Nanobody variants against 40S ribosomal protein S12

The target is 40S ribosomal protein S12 from Piroplasmida.

Target sequence: MAEDGSPEVINYMDEDEHVTDLSTAIQKVLLFSLSHGGLVRGLHEVAKALDSKTAQVCFLSKGCSEPAYVKLVQALCKEHSIPLIETDVDSKTLGQWSGLCKYDIEGKPRKIVGATSVAVKDFGEESEALVFLQKHISKLKK

Starting nanobody, numbered sequentially along the chain: EVQLVESGGGLVQAGGSLRLSCVASGISIEDHLLAWYRQPPGNERDWVATIVGGYTAYADSVKGRFTVSRDNAKNTLYLQMNSLEPEDTATYYCWDYEKKIWGQGTLVTVSS

Predicted starting complex, target first:
Amino acid sequence: MAEDGSPEVINYMDEDEHVTDLSTAIQKVLLFSLSHGGLVRGLHEVAKALDSKTAQVCFLSKGCSEPAYVKLVQALCKEHSIPLIETDVDSKTLGQWSGLCKYDIEGKPRKIVGATSVAVKDFGEESEALVFLQKHISKLKK
Amino acid sequence: EVQLVESGGGLVQAGGSLRLSCVASGISIEDHLLAWYRQPPGNERDWVATIVGGYTAYADSVKGRFTVSRDNAKNTLYLQMNSLEPEDTATYYCWDYEKKIWGQGTLVTVSS
């Protein structure tokens, strides 16, 4: 019986931090989703998850200068009623939080591949961060 | 040598149709995110439409009138423009996200 060998690029986050803002909630939600194999990264892969309605939420970096992709993501989320959270987190940081980086021996990021958007199919474990995020999402609906 | 070449622009009366083509050479556009932009005279370049895989999106000003499509066998991106209005007058550009390259543009003039 073989163990699944998932990619090893995992964002580190101090578990002792309380969730007091949206950015921290996003970071923790991405960590848990990545750990459960429920995180979708990549231009085509995100579009597919949105169109098939398998994504529960999508995060989009406001720092993106690529209107072509930003508009596609916005349209797909609207069409399929998927919550879209446009965040001030830049694409490099979003990529780092989504496991798109390599780390040096001190545990600091060495190479970061940016992500303009990421989608969550499976949140993994319930957490204070997920509760915070879900409250934020319900406010967007109002 | 990697190039995108637009064609199909011209003068057309309001209410008319045109089909723009963007032929890629030196690369395969299969699986690429591709887009059409336009630059009206004296204005900034505006997004028109995006296609990646089977997924498309359009600017509100062209939705329902314009259709973006792709023929991978011909390595060509298309923009079908129907019910043209004078406000559609612009130089139209195709853009490949993966290679970060633009075509040279094709001028569309819509007269009233």

All structures and binding effects are computed predictions, not measurements.

1. If V52P, Y55R and Y97H are made together, the nanobody is predicted to bind far worse than its parent, the starting design. In the parent's CDR2, V52 rests on target L72 and Y55 on target A47, K48 and D51, while Y97 in CDR3 meets target L43 and E66. The variant cannot be placed reliably on the target. Proline may distort CDR2, but the edits' effects cannot be separated.

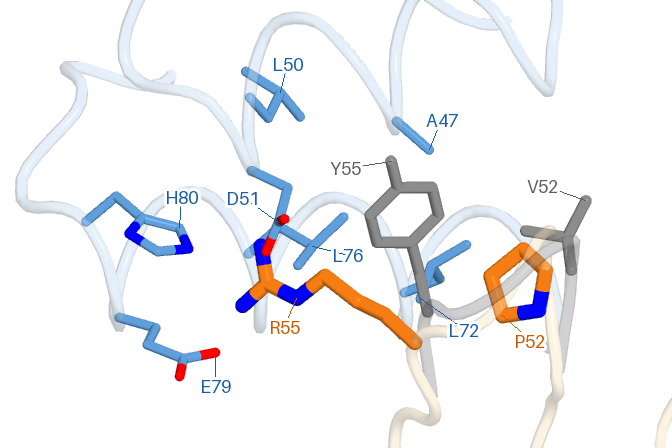
Binder edits Y55R and V52P are overlaid on the parent's pose near target A47, D51 and L72, with old side chains gray, new ones orange and target residues blue. The close-ups each come from a single predicted structure, whose polar contacts are dashed; the text follows the consensus of the predictions, so the two can differ.

2. With T50F and Y55V, predicted binding deteriorates relative to the parent. Binder T50, in CDR2, hydrogen-bonds to the backbone of target A68 and sits against target A68 and L72. Phenylalanine adds bulk and lacks the hydroxyl, while valine shortens the binder's reach toward target A47, K48 and D51. Either could hurt, but the variant's own contacts are uncertain.

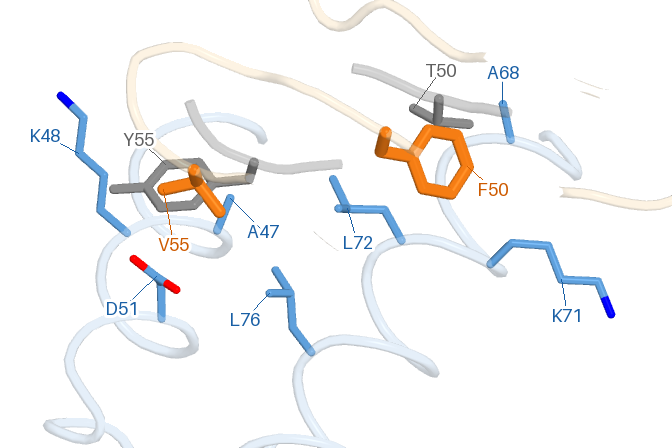
Binder edits Y55V and T50F are shown with target A47, K48, D51, A68 and L72.

3. For the variant with L33V, G53R and Y55Q, binding is expected to deteriorate sharply. The parent's L33, in CDR1, lies against target A68 and Y69, and its G53 grazes target H44. No dependable bound arrangement emerges. Valine may pack less fully, arginine may crowd CDR2, and glutamine gives up the ring beside target K48, but no single cause is established.

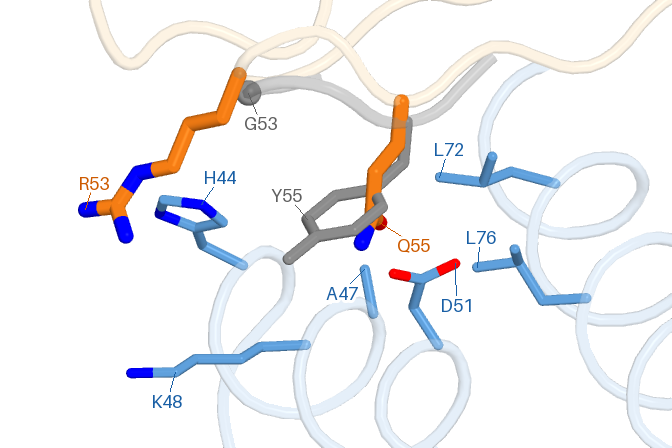
Binder edits Y55Q and G53R are overlaid on the parent's pose near target H44, A47, K48 and D51.

4. Versus the parent, the variant with V52T, W95K and Y97L is predicted to be much the weaker binder. Binder W95, in CDR3, contacts target E66 and A68, so this loop loses aromatic rings on either side of binder position 96. Threonine also brings a hydroxyl toward the nonpolar target L72. Poorer packing is plausible, although the modelled complex is too uncertain to show it.

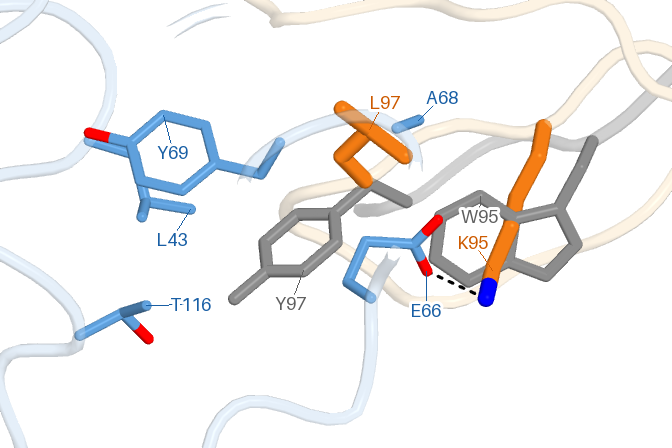
Binder edits Y97L and W95K are shown with target L43, E66, A68 and Y69.

5. If Y97I is made alone, the nanobody is predicted to bind far worse. The parent's tyrosine lies against target L43 and E66, whereas the isoleucine variant finds no convincing position on the target. Hydrophobicity alone therefore seems insufficient here. A flat ring with a polar group probably suits the neighborhood of the target's glutamate better than a branched hydrocarbon.

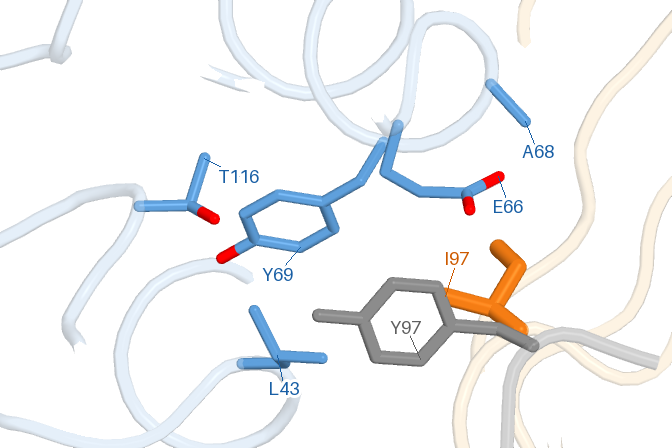
Binder edit Y97I is shown with target L43, E66, A68 and Y69.

6. With L34S, G54S and Y55R, predicted binding improves, and this variant becomes the parent. Binder R55 keeps the tyrosine's contacts with target A47, K48 and D51 and adds a salt bridge to D51. Binder D31 also gains a backbone hydrogen bond to target H44. Binder positions 34 and 54 make no lasting target contact before or after. The charge pairing is the most visible explanation, though the serines may contribute indirectly.

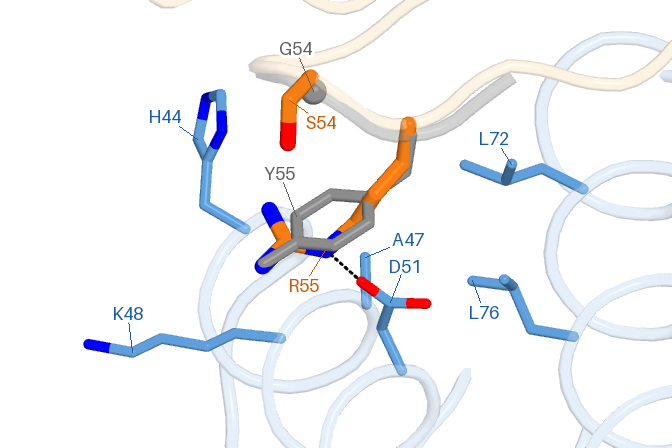
Binder edits Y55R and G54S are shown with target H44, A47, K48 and D51.

7. For the variant with D31N, V52A and R55K, modelled binding deteriorates. Binder N31 preserves the backbone hydrogen bond to target H44. Binder V52 leans on H44 in this parent, but alanine only brushes target H44 and L72. Lysine retains the salt bridge to target D51 while losing contact with target A47 and K48, which suggests that CDR2 needs packing as well as charge.

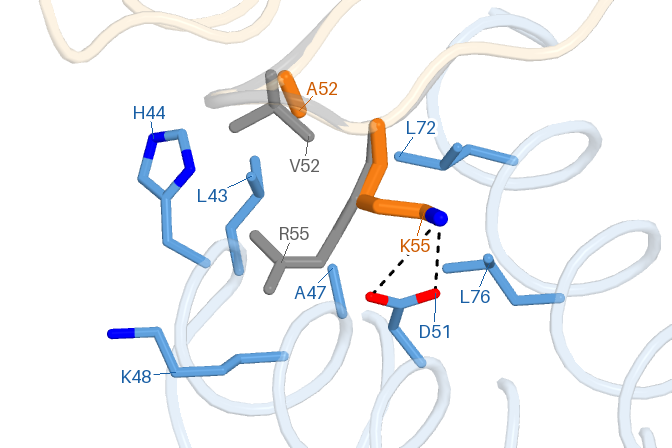
Binder edits R55K and V52A are shown with target H44, A47, K48, D51 and L72.

8. Versus the parent, the E30S variant is predicted to be the weaker binder. The edit removes a negative charge from CDR1, but neither glutamate nor serine touches the target consistently. The contacts do not explain the loss.

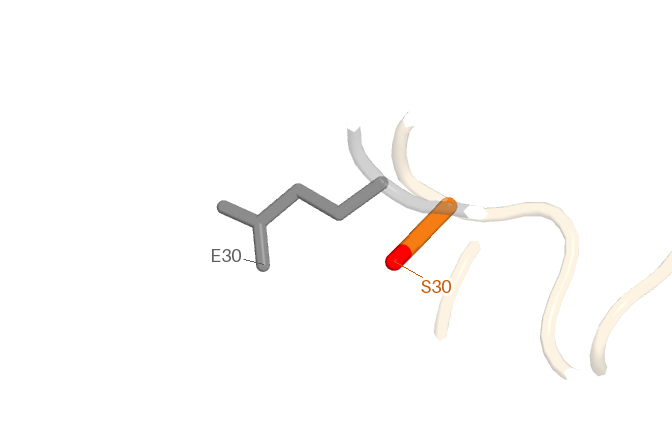
Binder edit E30S is shown, with no target residue near enough to be drawn.

9. If V52L and K100E are made, the nanobody is expected to bind better, and both edits are carried forward. Where binder V52 contacts only target H44, the longer leucine reaches target L43, H44 and L72. Binder position 100, in CDR3, reverses its charge without steadily engaging the target in either form. Fuller hydrophobic packing is the likelier cause, although neither edit is tested alone.

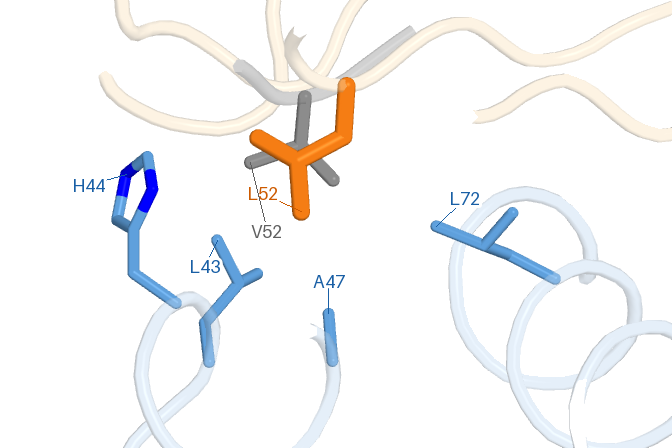
Binder edit V52L is shown with target L43, H44, A47 and L72.

10. With L52V, S54G and Y97H, predicted binding deteriorates greatly relative to the parent, and the variant has no trustworthy placement. Valine shortens the side chain that spans target L43, H44 and L72. Glycine may loosen CDR2, and histidine changes the ring facing target L43 and E66. This combination alone cannot show which edit is responsible.

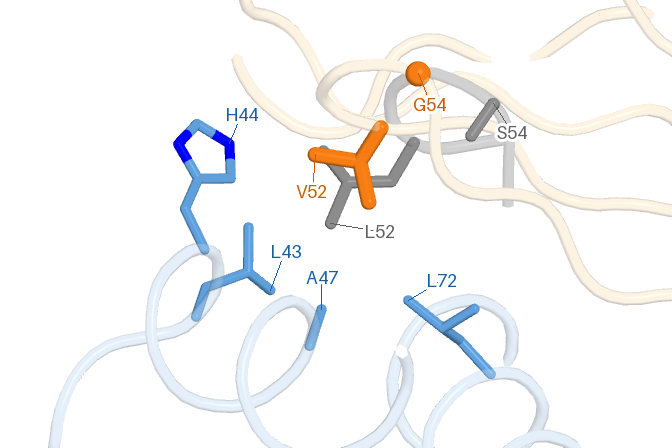
Binder edits L52V and S54G are shown with target L43, H44, A47 and L72.

11. For the A57L variant, computed binding deteriorates sharply. In the parent, the methyl group of A57 in CDR2 sits against target L72. With leucine, the bound geometry becomes uncertain. Since both residues are nonpolar, size is the probable problem: this part of the interface seems to leave little spare room.

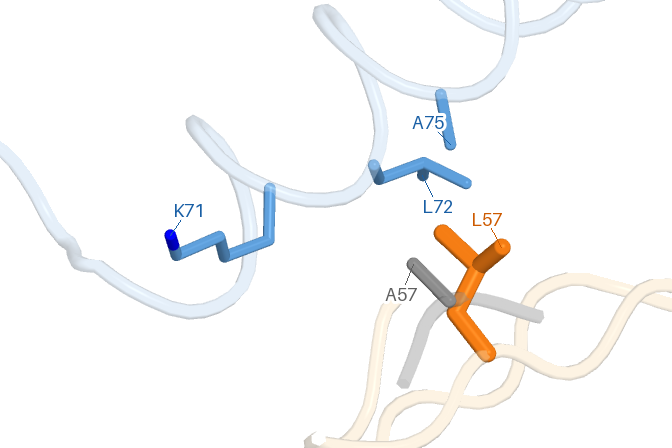
Binder edit A57L is shown with target K71, L72 and A75.

12. Versus the parent, the L33N variant is predicted to be a far weaker binder. The parent's L33 nestles among target L43, A68 and Y69, a largely nonpolar patch. Asparagine is roughly similar in shape, but its amide is probably costly to bury there. The variant cannot be positioned well enough to assign new contacts.

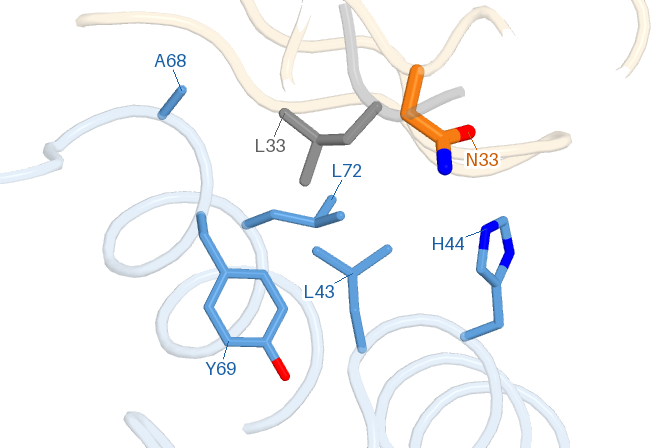
Binder edit L33N is overlaid on the parent's pose near target L43, A68 and Y69.

13. If T50E and W95R are made, the nanobody is predicted to bind far worse. Glutamate puts a charge where binder T50 bonds to the backbone of target A68 and touches target L72. Arginine replaces the ring resting on target E66 and could in principle pair with that acid, but no reliable complex supports this. Either buried charge or lost ring packing might account for the decline.

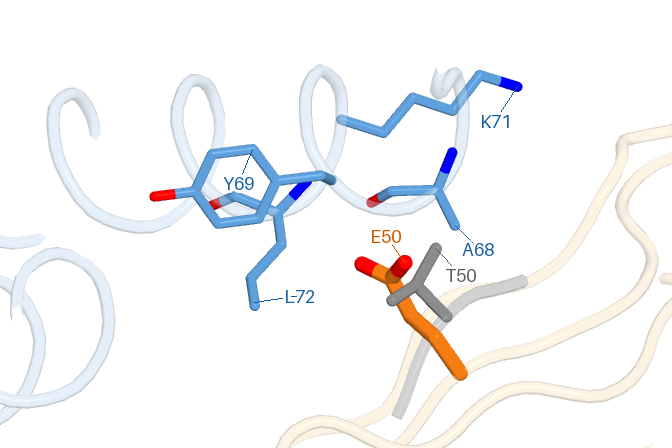
Binder edit T50E is shown with target A68, Y69, K71 and L72.

14. With L33F, T50S and Y97R, predicted binding deteriorates. Binder F33 keeps the leucine's contacts and adds target L72. Binder S50 retains the hydrogen bond to the target A68 backbone but no longer packs against target A68 and L72. Binder R97 trades packing against target L43 and E66 for a salt bridge to E66, which loses its hydrogen bond with binder Y37 and its contact with binder W95. The losses apparently outweigh the gains.

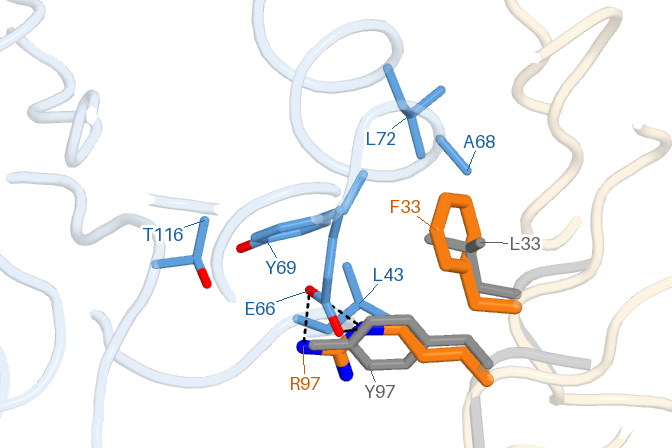
Binder edits L33F and Y97R are shown with target L43, E66, A68, Y69 and L72.

15. For the Y97H variant, predicted binding improves, making it the new parent. Histidine gives up target L43 but hydrogen-bonds to target E66 and lies against target E66 and Y69, while binder Y37 loses its hydrogen bond to E66. The smaller polar ring seems to fit this acidic site better. The declines in variants 1 and 10, which include Y97H, therefore probably stem from the accompanying edits or from the combinations.

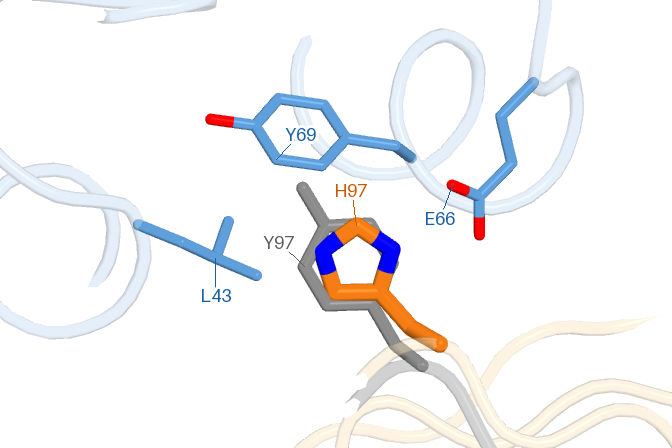
Binder edit Y97H is shown with target L43, E66 and Y69.

16. Versus the parent, the variant with S34N, L52V and K99E is expected to be much the weaker binder. Valine only skims target L43, H44 and L72, against which the leucine packs, and binder L33 loses contact with target A68. Binder positions 34 and 99 have no persistent target contact in either design. The result fits a preference for leucine at binder position 52, though indirect effects of the other edits remain possible.

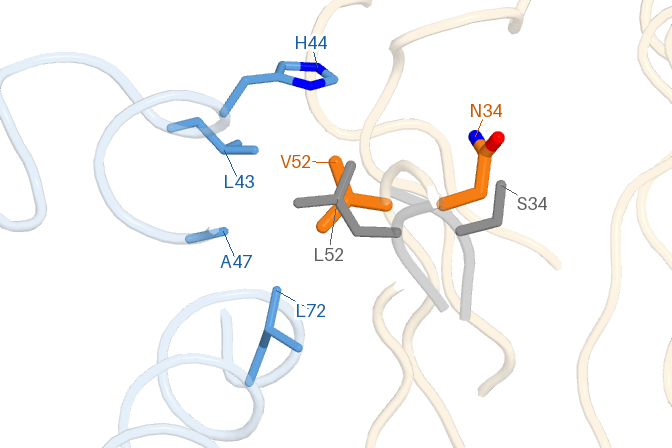
Binder edits L52V and S34N are shown with target L43, H44, A47 and L72.

17. If T50M is made, the nanobody is predicted to bind far worse. Methionine lacks the hydroxyl that binder T50 offers to the backbone of target A68, and its longer chain may crowd target A68 and L72. The variant yields no credible bound structure. Like variants 2 and 13, it suggests a need for a compact hydrogen-bond donor here.

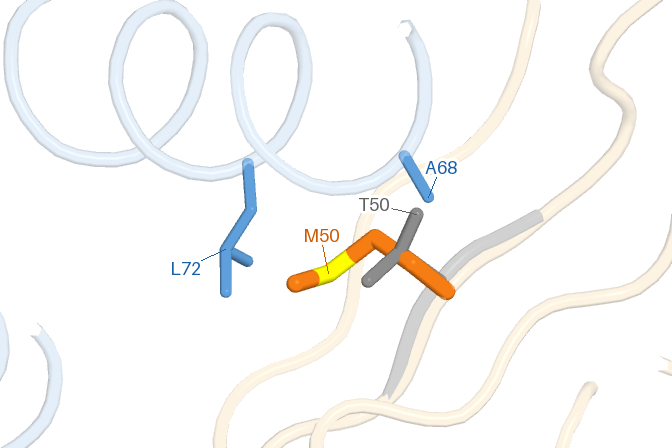
Binder edit T50M is overlaid on the parent's pose near target A68 and L72.

The best design overall is variant 15, which carries L34S, V52L, G54S, Y55R, Y97H and K100E. It is predicted to bind far better than the starting nanobody, and its interface is modelled with moderate confidence.

Final sequence: EVQLVESGGGLVQAGGSLRLSCVASGISIEDHLSAWYRQPPGNERDWVATILGSRTAYADSVKGRFTVSRDNAKNTLYLQMNSLEPEDTATYYCWDHEKEIWGQGTLVTVSS

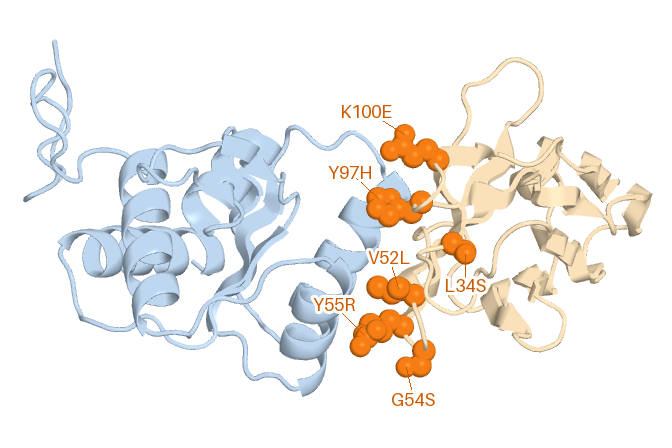
The whole final complex is shown with the target pale blue, the binder pale orange and the side chains that differ from the start as orange spheres.

The predictions favor a binder that closely covers the nonpolar helical surface around target L43, A68, Y69 and L72. On the binder, this means a hydrophobic residue such as leucine at 33, a leucine's reach at 52 and a small alanine at 57. Threonine at 50 supplies both packing and a hydrogen bond to the target A68 backbone. Binder framework residues Y37 and W47, never varied, cover target P67 and A68, and binder D31 makes a backbone hydrogen bond to target H44.

The target's acidic residues appear to prefer partners that pack as well as bond. Binder R55 pairs with target D51 while resting on target A47 and L76, and binder W95 and H97 each offer target E66 a ring and a hydrogen bond. The predictions disfavor bulk at binder positions 50 and 57, asparagine at 33, short side chains at 52 and loss of the ring at 97. Less directly, they argue against lysine or arginine at 95, and they favor keeping binder E30 although it makes no steady contact with the target.